A binder at this site has to cover bulky, water-shy side chains while satisfying the charged groups and exposed backbone around them. The target is a ferrous iron transporter FeoA-like domain-containing protein from Eubacteriales, and the binder is a nanobody of 118 residues. Every structure and binding effect described here is predicted by computation, not measured.

Target sequence: MKKGPPAHTGYERKGNGGVVMQSLSEVKAGAVCTIKWMFGNPQVMEFMHQHDIREGSTINVFQHGRDSMIIGMNNMRLAIGNEVAERIKV

Starting nanobody: ELQLVESGGGLVQAGGSLTVSCAASGFTFSSYNMGWSRQAPGKERELVAYIETDGSTGYEDTVKGRFTISRDNAKNTLYLQMNSLKPEDTAMYYCARQGTRSEPGIYWGQGTQVTVSG

Predicted starting complex, target first:
């Protein structure tokens, strides 16, 4: 792996200015996104993990309801409340 | 034993700058994505910035351009440089280690208080 001289001198610096984080609740239906960070109630997070939804997962947003949204991957779909989706960053 | 110890918090006037640091031990620091969160009184903890193992970064909209997250893998230390501080940045700032598939869940430090007056 090759980096410019300052970038590999025994510490890492921030990259090129970074991105603005987006909440999963803001992702439009039909989009695909990758989960960056998941925050929330531990029991809800364990439930998400059991369905293989965690940091690094690529998921689909299938639809938005009034207070919820449908997400999933492959043949699996879950309804989650908007309050849960607001704490997940993509 | 896994530890995240924040330091560098304090009282600063609006418009000022402050750097908080997080010393990590008990795990291979360079192998984990890291982040800073904050919790203001009466509010939920919110992710402020993250830095991935490859150096990629992300920021909450209200701090982008003012805050800079960085890491020094040789010193096992995470940093948050905060510039142009505002009273609404007043919060307890927590170092966070992101979970992995084999080690799920976020590990948090005890926090360091940042208070912005004026």
């Amino acid at each position: 792996m090759k980096k410019g001289p300052p970038a590999h001198t025994g510490y890492e610096r921030k990259g090129n200015g970074g991105v603005v984080m987006q909440s999963l609740s803001e992702v439009k239906a039909g989009a695909v996104c990758t989960i960056k960070w998941m925050f929330g109630n531990p029991q809800v997070m364990e439930f998400m993990h059991q369905h293989d939804i965690r940091e690094g997962s690529t998921i689909n947003v299938f639809q938005h309801g009034r207070d919820s949204m449908i997400i999933g991957m492959n043949n699996m779909r879950l309804a989650i409340g908007n309050e849960v989706a607001e704490r997940i960053k993509v | 034993e896994l530890q995240l110890v924040e330091s560098g918090g304090g009282l600063v006037q609006a418009g000022g700058s402050l750097t908080v640091s997080c010393a990590a031990s008990g795990f291979t620091f360079s192998s984990y994505n890291m982040g800073w969160s904050r919790q203001a009184p009466g509010k939920e903890r919110e992710l402020v910035a993250y830095i991935e193992t490859d150096g990629s970064t992300g920021y909450e909209d209200t701090v982008k351009g003012r805050f800079t997250i960085s890491r020094d893998n040789a010193k096992n230390t995470l940093y948050l440089q905060m510039n142009s501080l505002k009273p609404e940045d007043t919060a307890m700032y927590y170092c966070a280690r992101q979970g992995t598939r084999s080690e799920p869940g976020i590990y948090w430090g005890q926090g360091t208080q940042v208070t912005v007056s004026g």

Numbering runs sequentially along each chain, not by an antibody scheme. Each variant makes one mutation in the best design so far, initially the starting nanobody.

## Variant 1: Arg97Trp

Q: Binder Arg97, in CDR3, only grazes target Trp37. What's Arg97Trp likely to do to binding?

A: Likely diminish it, so Arg97 stays. The tryptophan finds no stable contact with the target. Since arginine has so little contact to lose, the interface alone doesn't explain the decline.

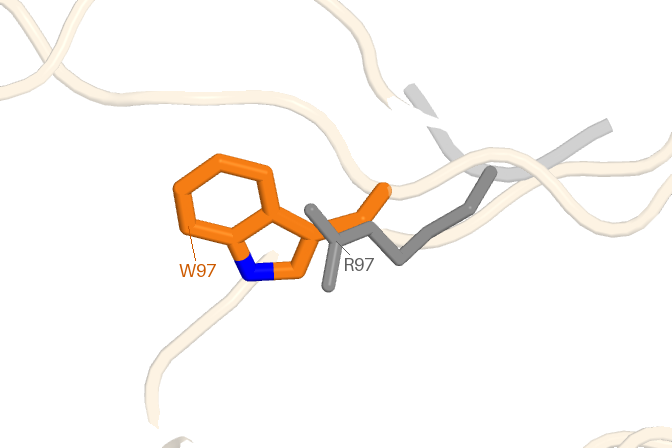
Arg97Trp, with the old side chain gray and the new one orange; target residues, blue in these close-ups, are too distant to appear here. Dashes in these pictures mark polar contacts in a single prediction; the text counts only contacts that most of the models share.

## Variant 2: Gly35Ile

Q: Binder Gly35, in CDR1, lies just within reach of target Trp37. Does Gly35Ile compromise binding?

A: Yes, predicted binding is severely compromised, and Gly35 stays. No reliable bound arrangement emerges. A branched side chain probably takes up room that the target's tryptophan needs.

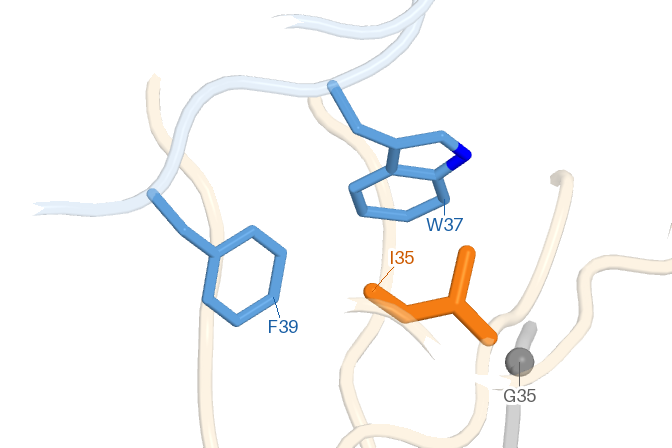
Gly35Ile beside target Trp37 and Phe39.

## Variant 3: Ala96Phe

Q: The methyl group of binder Ala96, in CDR3, rests against target Trp37. Is binding lost with Ala96Phe?

A: Yes, predicted binding declines sharply, so Ala96 remains. The variant cannot be placed on the target with confidence. Alanine seems to fit a tight space where a phenyl ring would crowd Trp37.

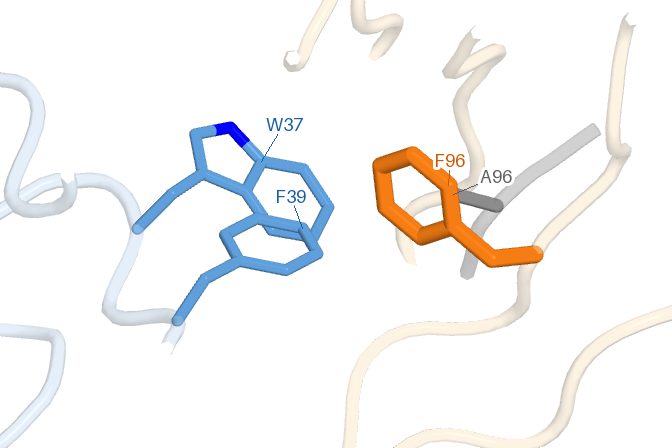
Ala96Phe with target Trp37 and Phe39.

## Variant 4: Gln98Trp

Q: Binder Gln98, in CDR3, hydrogen-bonds to the backbone of target Lys36 and lies against Trp37 and Glu55. Is binding gained or reduced with Gln98Trp?

A: Greatly reduced, by prediction, and the mutation is dropped. How this variant would dock is uncertain. A broad, rigid ring probably cannot reach that backbone as a flexible polar chain does.

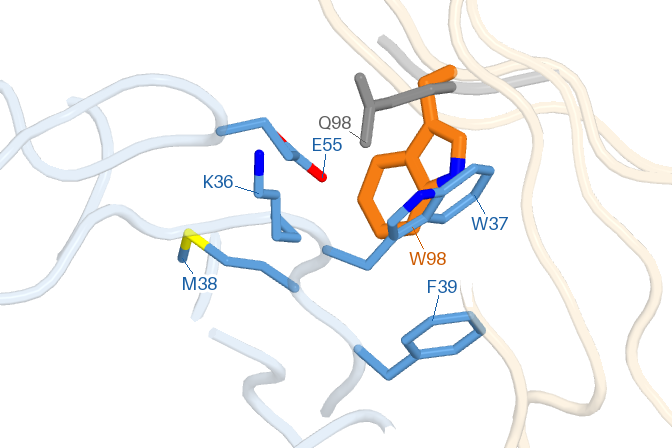
Gln98Trp laid onto the earlier design's pose, near target Lys36, Trp37 and Glu55.

## Variant 5: Ile51Tyr

Q: Binder Ile51, in CDR2, makes no consistent contact with the target. How does Ile51Tyr look for binding?

A: Unremarkable, with predicted binding about the same, so Ile51 is kept. Tyrosine also fails to engage the target steadily, which suggests that this side chain contributes little despite belonging to a CDR.

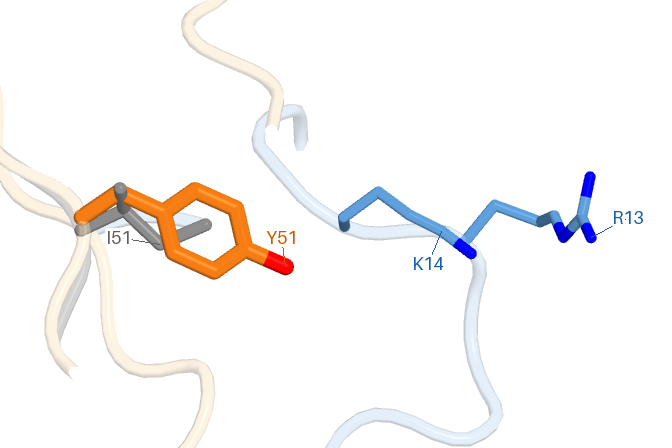
Ile51Tyr with target Arg13 and Lys14.

## Variant 6: Glu52Tyr

Q: Binder Glu52, in CDR2, forms a salt bridge with target Lys36. What's Glu52Tyr likely to do to binding?

A: Likely diminish it greatly, so Glu52 stays. The modelled complex is too uncertain to show new contacts. Tyrosine offers the lysine no negative charge, a plausible cause of the loss, and its bulk may add to the cost.

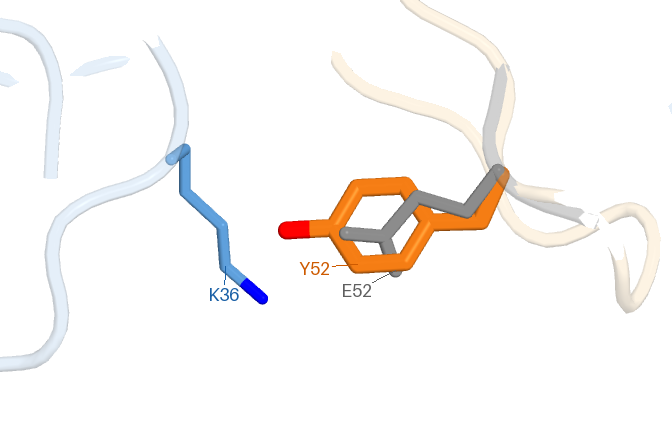
Gl​u52Tyr overlaid on the earlier design's pose, beside target Lys36.

## Variant 7: Gln98Arg

Q: Binder Gln98 reaches from CDR3 to the backbone of target Lys36 while touching Trp37 and Glu55. Tell me if Gln98Arg compromises binding.

A: It doesn't; it strengthens predicted binding, and Arg98 is carried forward in the best design so far. Arginine keeps the hydrogen bond to the Lys36 backbone and still lies against Trp37 and Glu55. With the same partners, the source of the gain is not obvious. Its positive charge may suit the backbone carbonyl and the nearby glutamate, although no salt bridge appears.

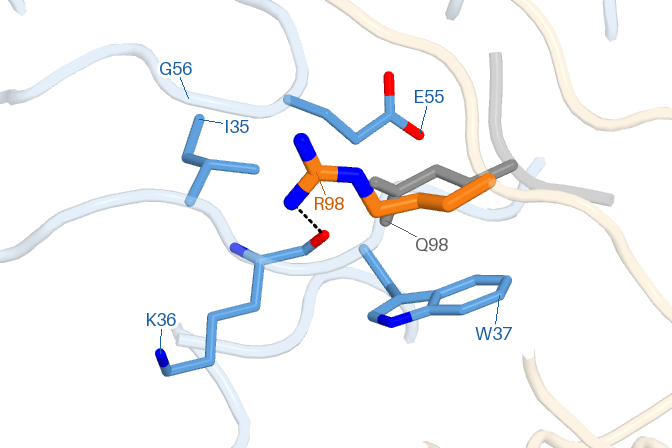
Gln98Arg among target Lys36, Trp37 and Glu55.

## Variant 8: Tyr59Phe

Q: Binder Tyr59, in CDR2, leans on target Gly18, and its backbone hydrogen-bonds to the backbones of target Val19 and Met21. Is binding lost with Tyr59Phe?

A: No, predicted binding is roughly preserved, but without a gain Tyr59 stays. Phenylalanine makes the same contacts, so the hydroxyl appears dispensable. Elsewhere, binder Arg101 loses its packing against target Arg54, at no evident cost.

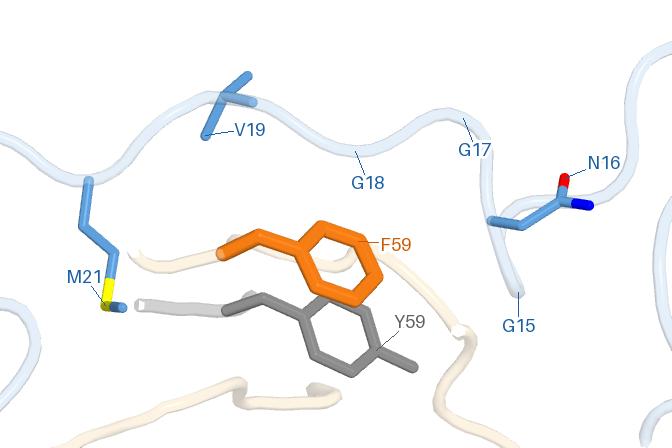
Tyr59Phe alongside target Gly18, Val19 and Met21.

## Variant 9: Asn33Phe

Q: Binder Asn33, in CDR1, brushes target Trp37. Is binding gained or reduced with Asn33Phe?

A: Neither; computed binding is essentially unchanged, and Asn33 is retained. The phenylalanine also makes only glancing contact with Trp37. Placing one aromatic ring near another apparently earns little unless they actually pack together.

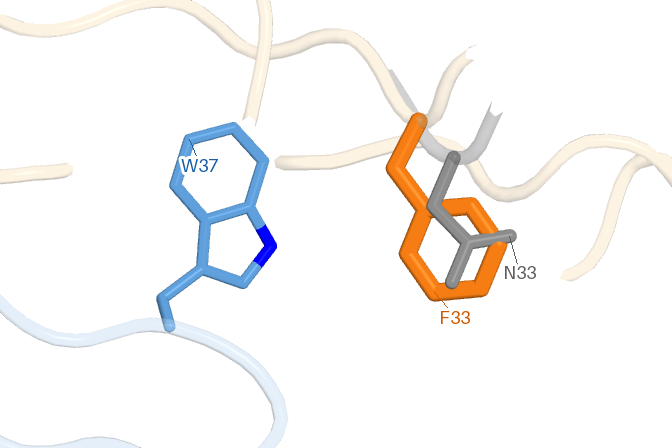
Asn33Phe near target Trp37.

## Variant 10: Arg101Leu

Q: In the best design so far, binder Arg101 in CDR3 sits against target Arg54 and Gly56, with a backbone hydrogen bond to Arg54 and a hydrogen bond to Ser57. How does Arg101Leu look for binding?

A: Promising: predicted binding improves, and Leu101 is carried forward with Arg98. Leucine keeps the backbone bond to Arg54 and nestles against Gly56 and Ser57, giving up the hydrogen bond to the serine. Binder Pro104 also gains contact with target Arg54. Removing a positive charge beside that arginine may relieve repulsion and let the loop settle.

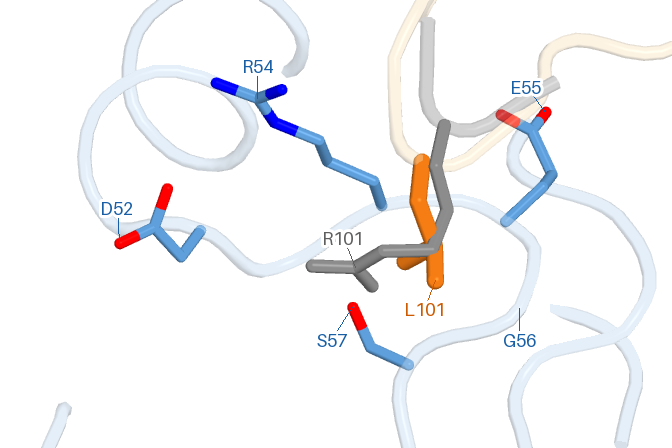
Arg101Leu with target Asp52, Arg54, Gly56 and Ser57.

## Variant 11: Ile106Thr

Q: Binder Ile106, in CDR3, presses against the rings of target Trp37 and Phe39. What's Ile106Thr likely to do to binding?

A: Likely diminish it, so Ile106 stays. Threonine only skims target Trp37, Met38 and Glu55, and the Phe39 contact disappears. The smaller, more polar side chain presumably fits this aromatic surface less well.

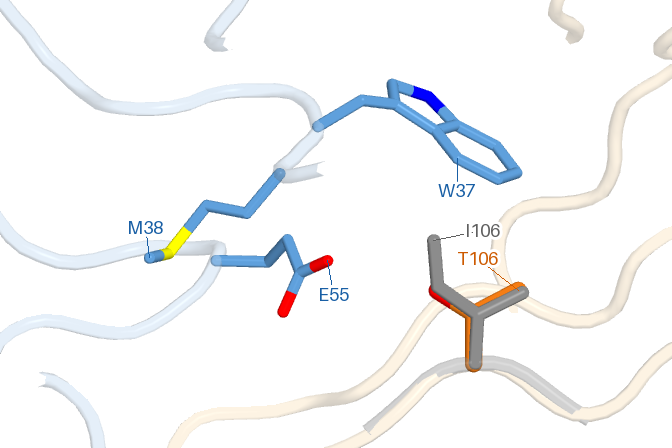
Ile106Thr near target Trp37, Met38 and Glu55, with the old binder laid onto the new pose.

## Variant 12: Glu52Gln

Q: The negative charge of binder Glu52, in CDR2, pairs with target Lys36. Tell me if Glu52Gln compromises binding.

A: Yes, predicted binding is badly compromised, and Glu52 is kept. Glutamine hardly contacts the lysine, while binder Leu101 trades its contact with target Ser57 for one with Arg54. Because glutamine is nearly the same size as glutamate, the result points to charge as the property that matters here.

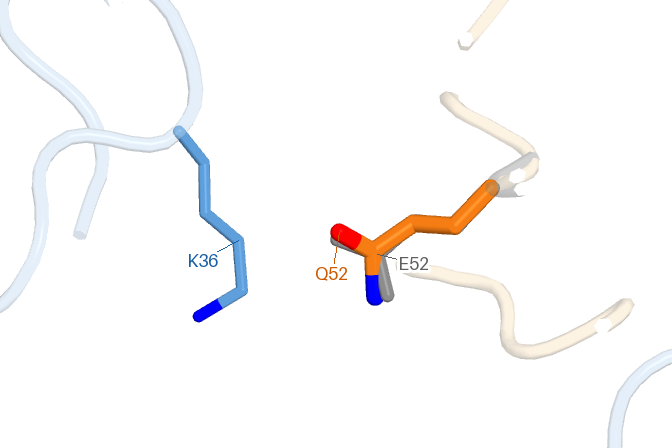
Glu52Gln beside target Lys36, with the old binder laid onto the new pose.

## Variant 13: Ala96Phe

Q: With Arg98 and Leu101 now in the binder's CDR3, its Ala96 still rests on target Trp37. Is binding lost with Ala96Phe in this setting?

A: Yes, predicted binding again falls steeply, and alanine stays. As before, no dependable complex emerges. The other changes in the loop apparently make no room for a ring here.

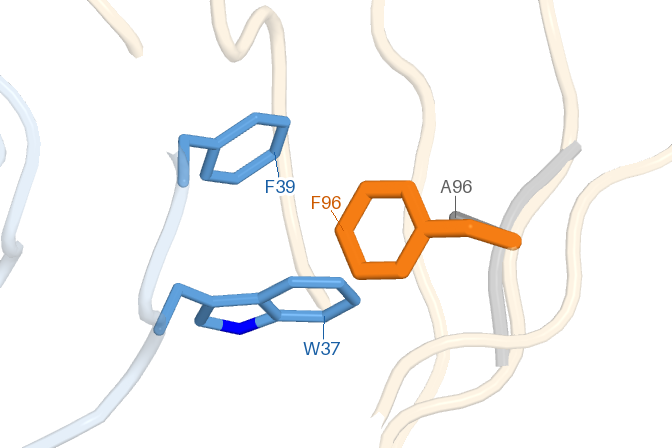
Ala96Phe superimposed on the earlier design's pose, with target Trp37 and Phe39.

## Variant 14: Gly58Val

Q: Binder Gly58, in CDR2, lightly touches target Val19 and Met21. Is binding gained or reduced with Gly58Val?

A: Predicted binding is much reduced, so Gly58 remains. The variant's position on the target is unresolved. The flanking binder residues, Thr57 and Tyr59, normally pair backbone to backbone with the target, and a branched side chain between them may disrupt that pairing.

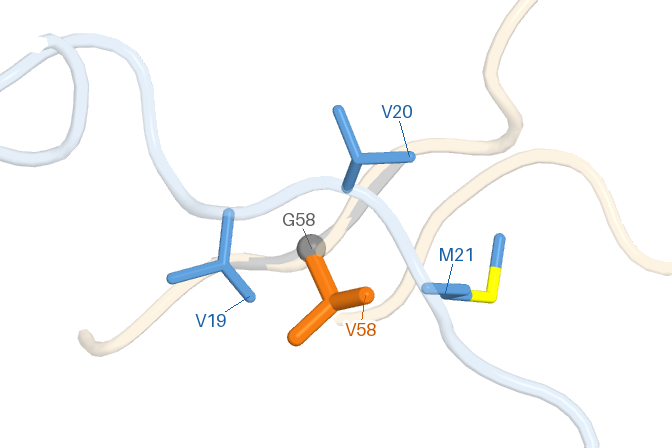
Gly58Val laid onto the earlier design's pose, beside target Val19, Val20 and Met21.

## Variant 15: Gly58Trp

Q: Tryptophan offers far more surface than binder Gly58, with its faint contacts to target Val19 and Met21. How does Gly58Trp look for binding?

A: Poor; predicted binding deteriorates greatly, and glycine is kept. Here too there is no trustworthy bound structure. Similar results from differently shaped side chains suggest a need for glycine's small size or its backbone freedom.

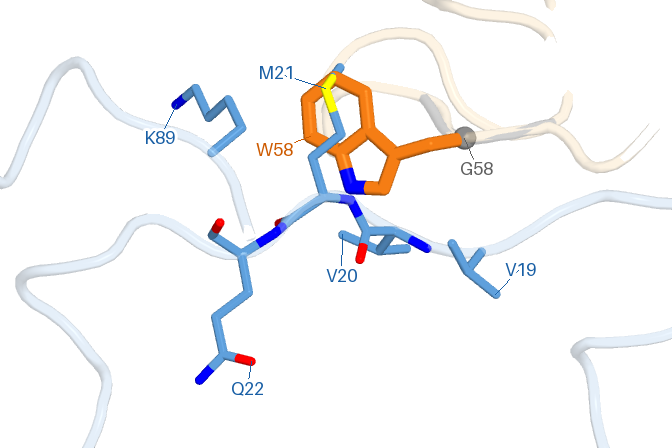
Gly58Trp overlaid on the earlier design's pose, near target Val19, Met21, Gln22 and Lys89.

## Variant 16: Ile106Leu

Q: Binder Ile106, in CDR3, contacts target Trp37 and Phe39, and leucine is its isomer. What's Ile106Leu likely to do to binding?

A: Likely diminish it, so isoleucine stays. Leucine still lies against both rings, and the contacts don't account for the drop. Isoleucine's particular shape may give a closer fit, which hydrophobicity alone cannot supply.

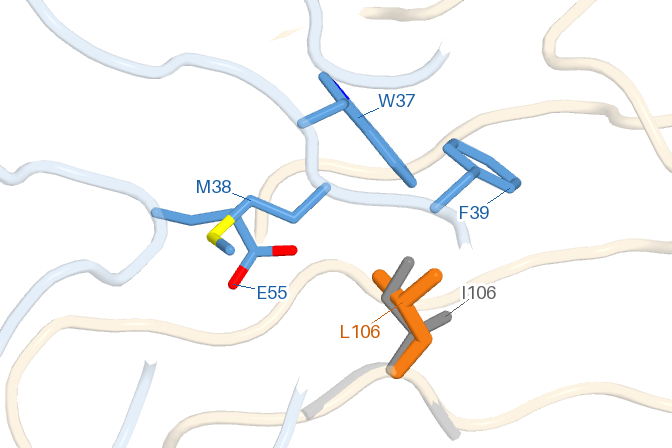
Ile106Leu with target Trp37, Met38, Phe39 and Glu55.

## Variant 17: Tyr59Gly

Q: Binder Tyr59, in CDR2, rests on target Gly18 but uses only its backbone to hydrogen-bond with Val19 and Met21. Does Tyr59Gly compromise binding?

A: Yes, computed binding suffers heavily, and Tyr59 stays. No convincing docked arrangement is found. Since phenylalanine is tolerated, the ring probably supplies useful packing, and flexible glycine may also loosen the backbone that pairs with the target.

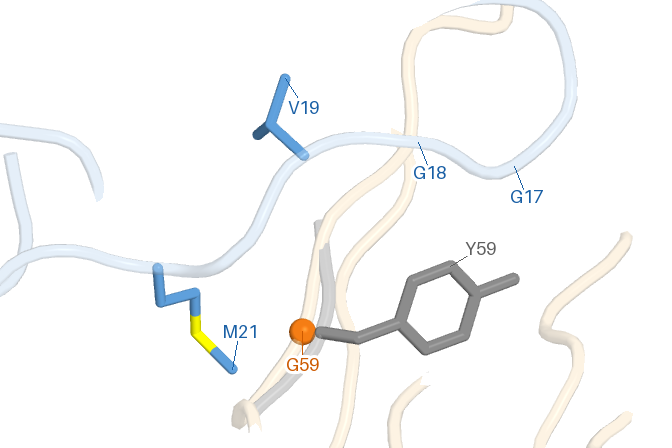
Tyr59Gly laid onto the earlier design's pose, alongside target Gly17, Gly18, Val19 and Met21.

## Variant 18: Gly99Ser

Q: Binder Gly99, in CDR3, makes marginal contact with target Glu55. Is binding lost with Gly99Ser?

A: Yes, predicted binding declines sharply, so Gly99 is retained. Serine gains a hydrogen bond to Glu55, but binder Leu101 loses its backbone bond to target Arg54 and its contacts with Gly56 and Ser57. The mutation seems to reshape the loop, costing far more than the new bond provides.

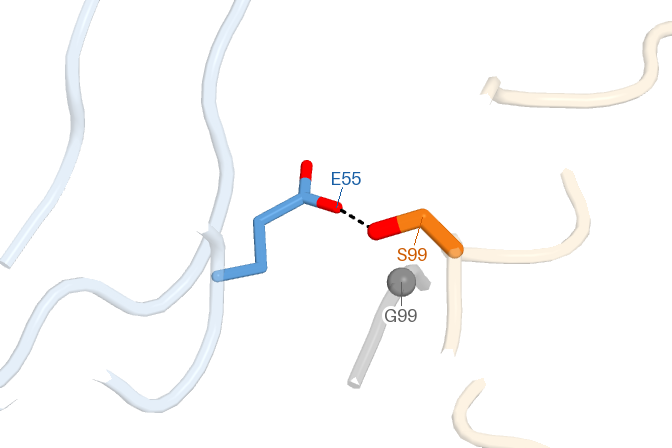
Gly99Ser beside target Glu55.

## The overall best design

The best design carries Gln98Arg and Arg101Leu. It is predicted to bind far better than the starting nanobody, and its interface is modelled with confidence.

Final sequence: ELQLVESGGGLVQAGGSLTVSCAASGFTFSSYNMGWSRQAPGKERELVAYIETDGSTGYEDTVKGRFTISRDNAKNTLYLQMNSLKPEDTAMYYCARRGTLSEPGIYWGQGTQVTVSG

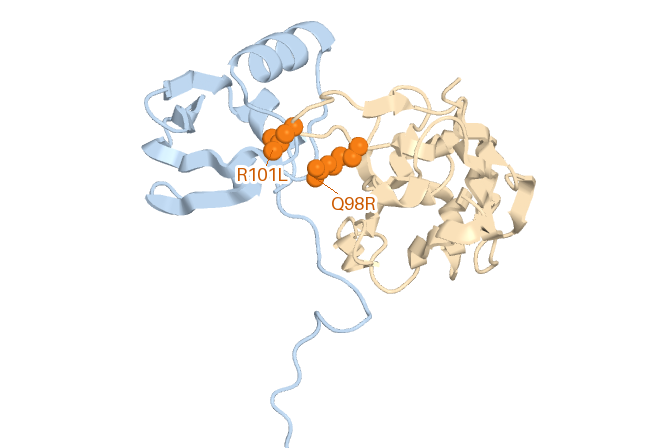
The whole final complex, with the target pale blue, the binder pale orange, and the side chains from Gln98Arg and Arg101Leu as orange spheres.

## What this target wants

The predictions favor a closely fitted hydrophobic surface over target Met21, Trp37 and Phe39, built from binder Leu47, Tyr50, Ala96, Ile106 and Trp108. Of these, only positions 96 and 106 are varied: small alanine beats phenylalanine at 96, and isoleucine beats both leucine and threonine at 106.

Around that core, they favor a negative charge at binder position 52 for target Lys36, a flexible hydrogen-bond donor at 98, preferably arginine, and uncharged leucine at 101 near target Arg54. Binder Thr57 and Tyr59 pair with the backbone of the target's Val19 to Met21 stretch, apparently helped by glycine at 58 and an aromatic ring at 59. Binder Glu44 adds a modelled salt bridge to target Arg87, though no variant tests it.

The predictions argue against adding bulk at binder positions 35, 58 and 96, placing tryptophan at 97 or 98, neutralizing Glu52, or stripping the ring from 59. They also favor keeping Gly99, where a new hydrogen bond comes at the expense of the loop's other contacts.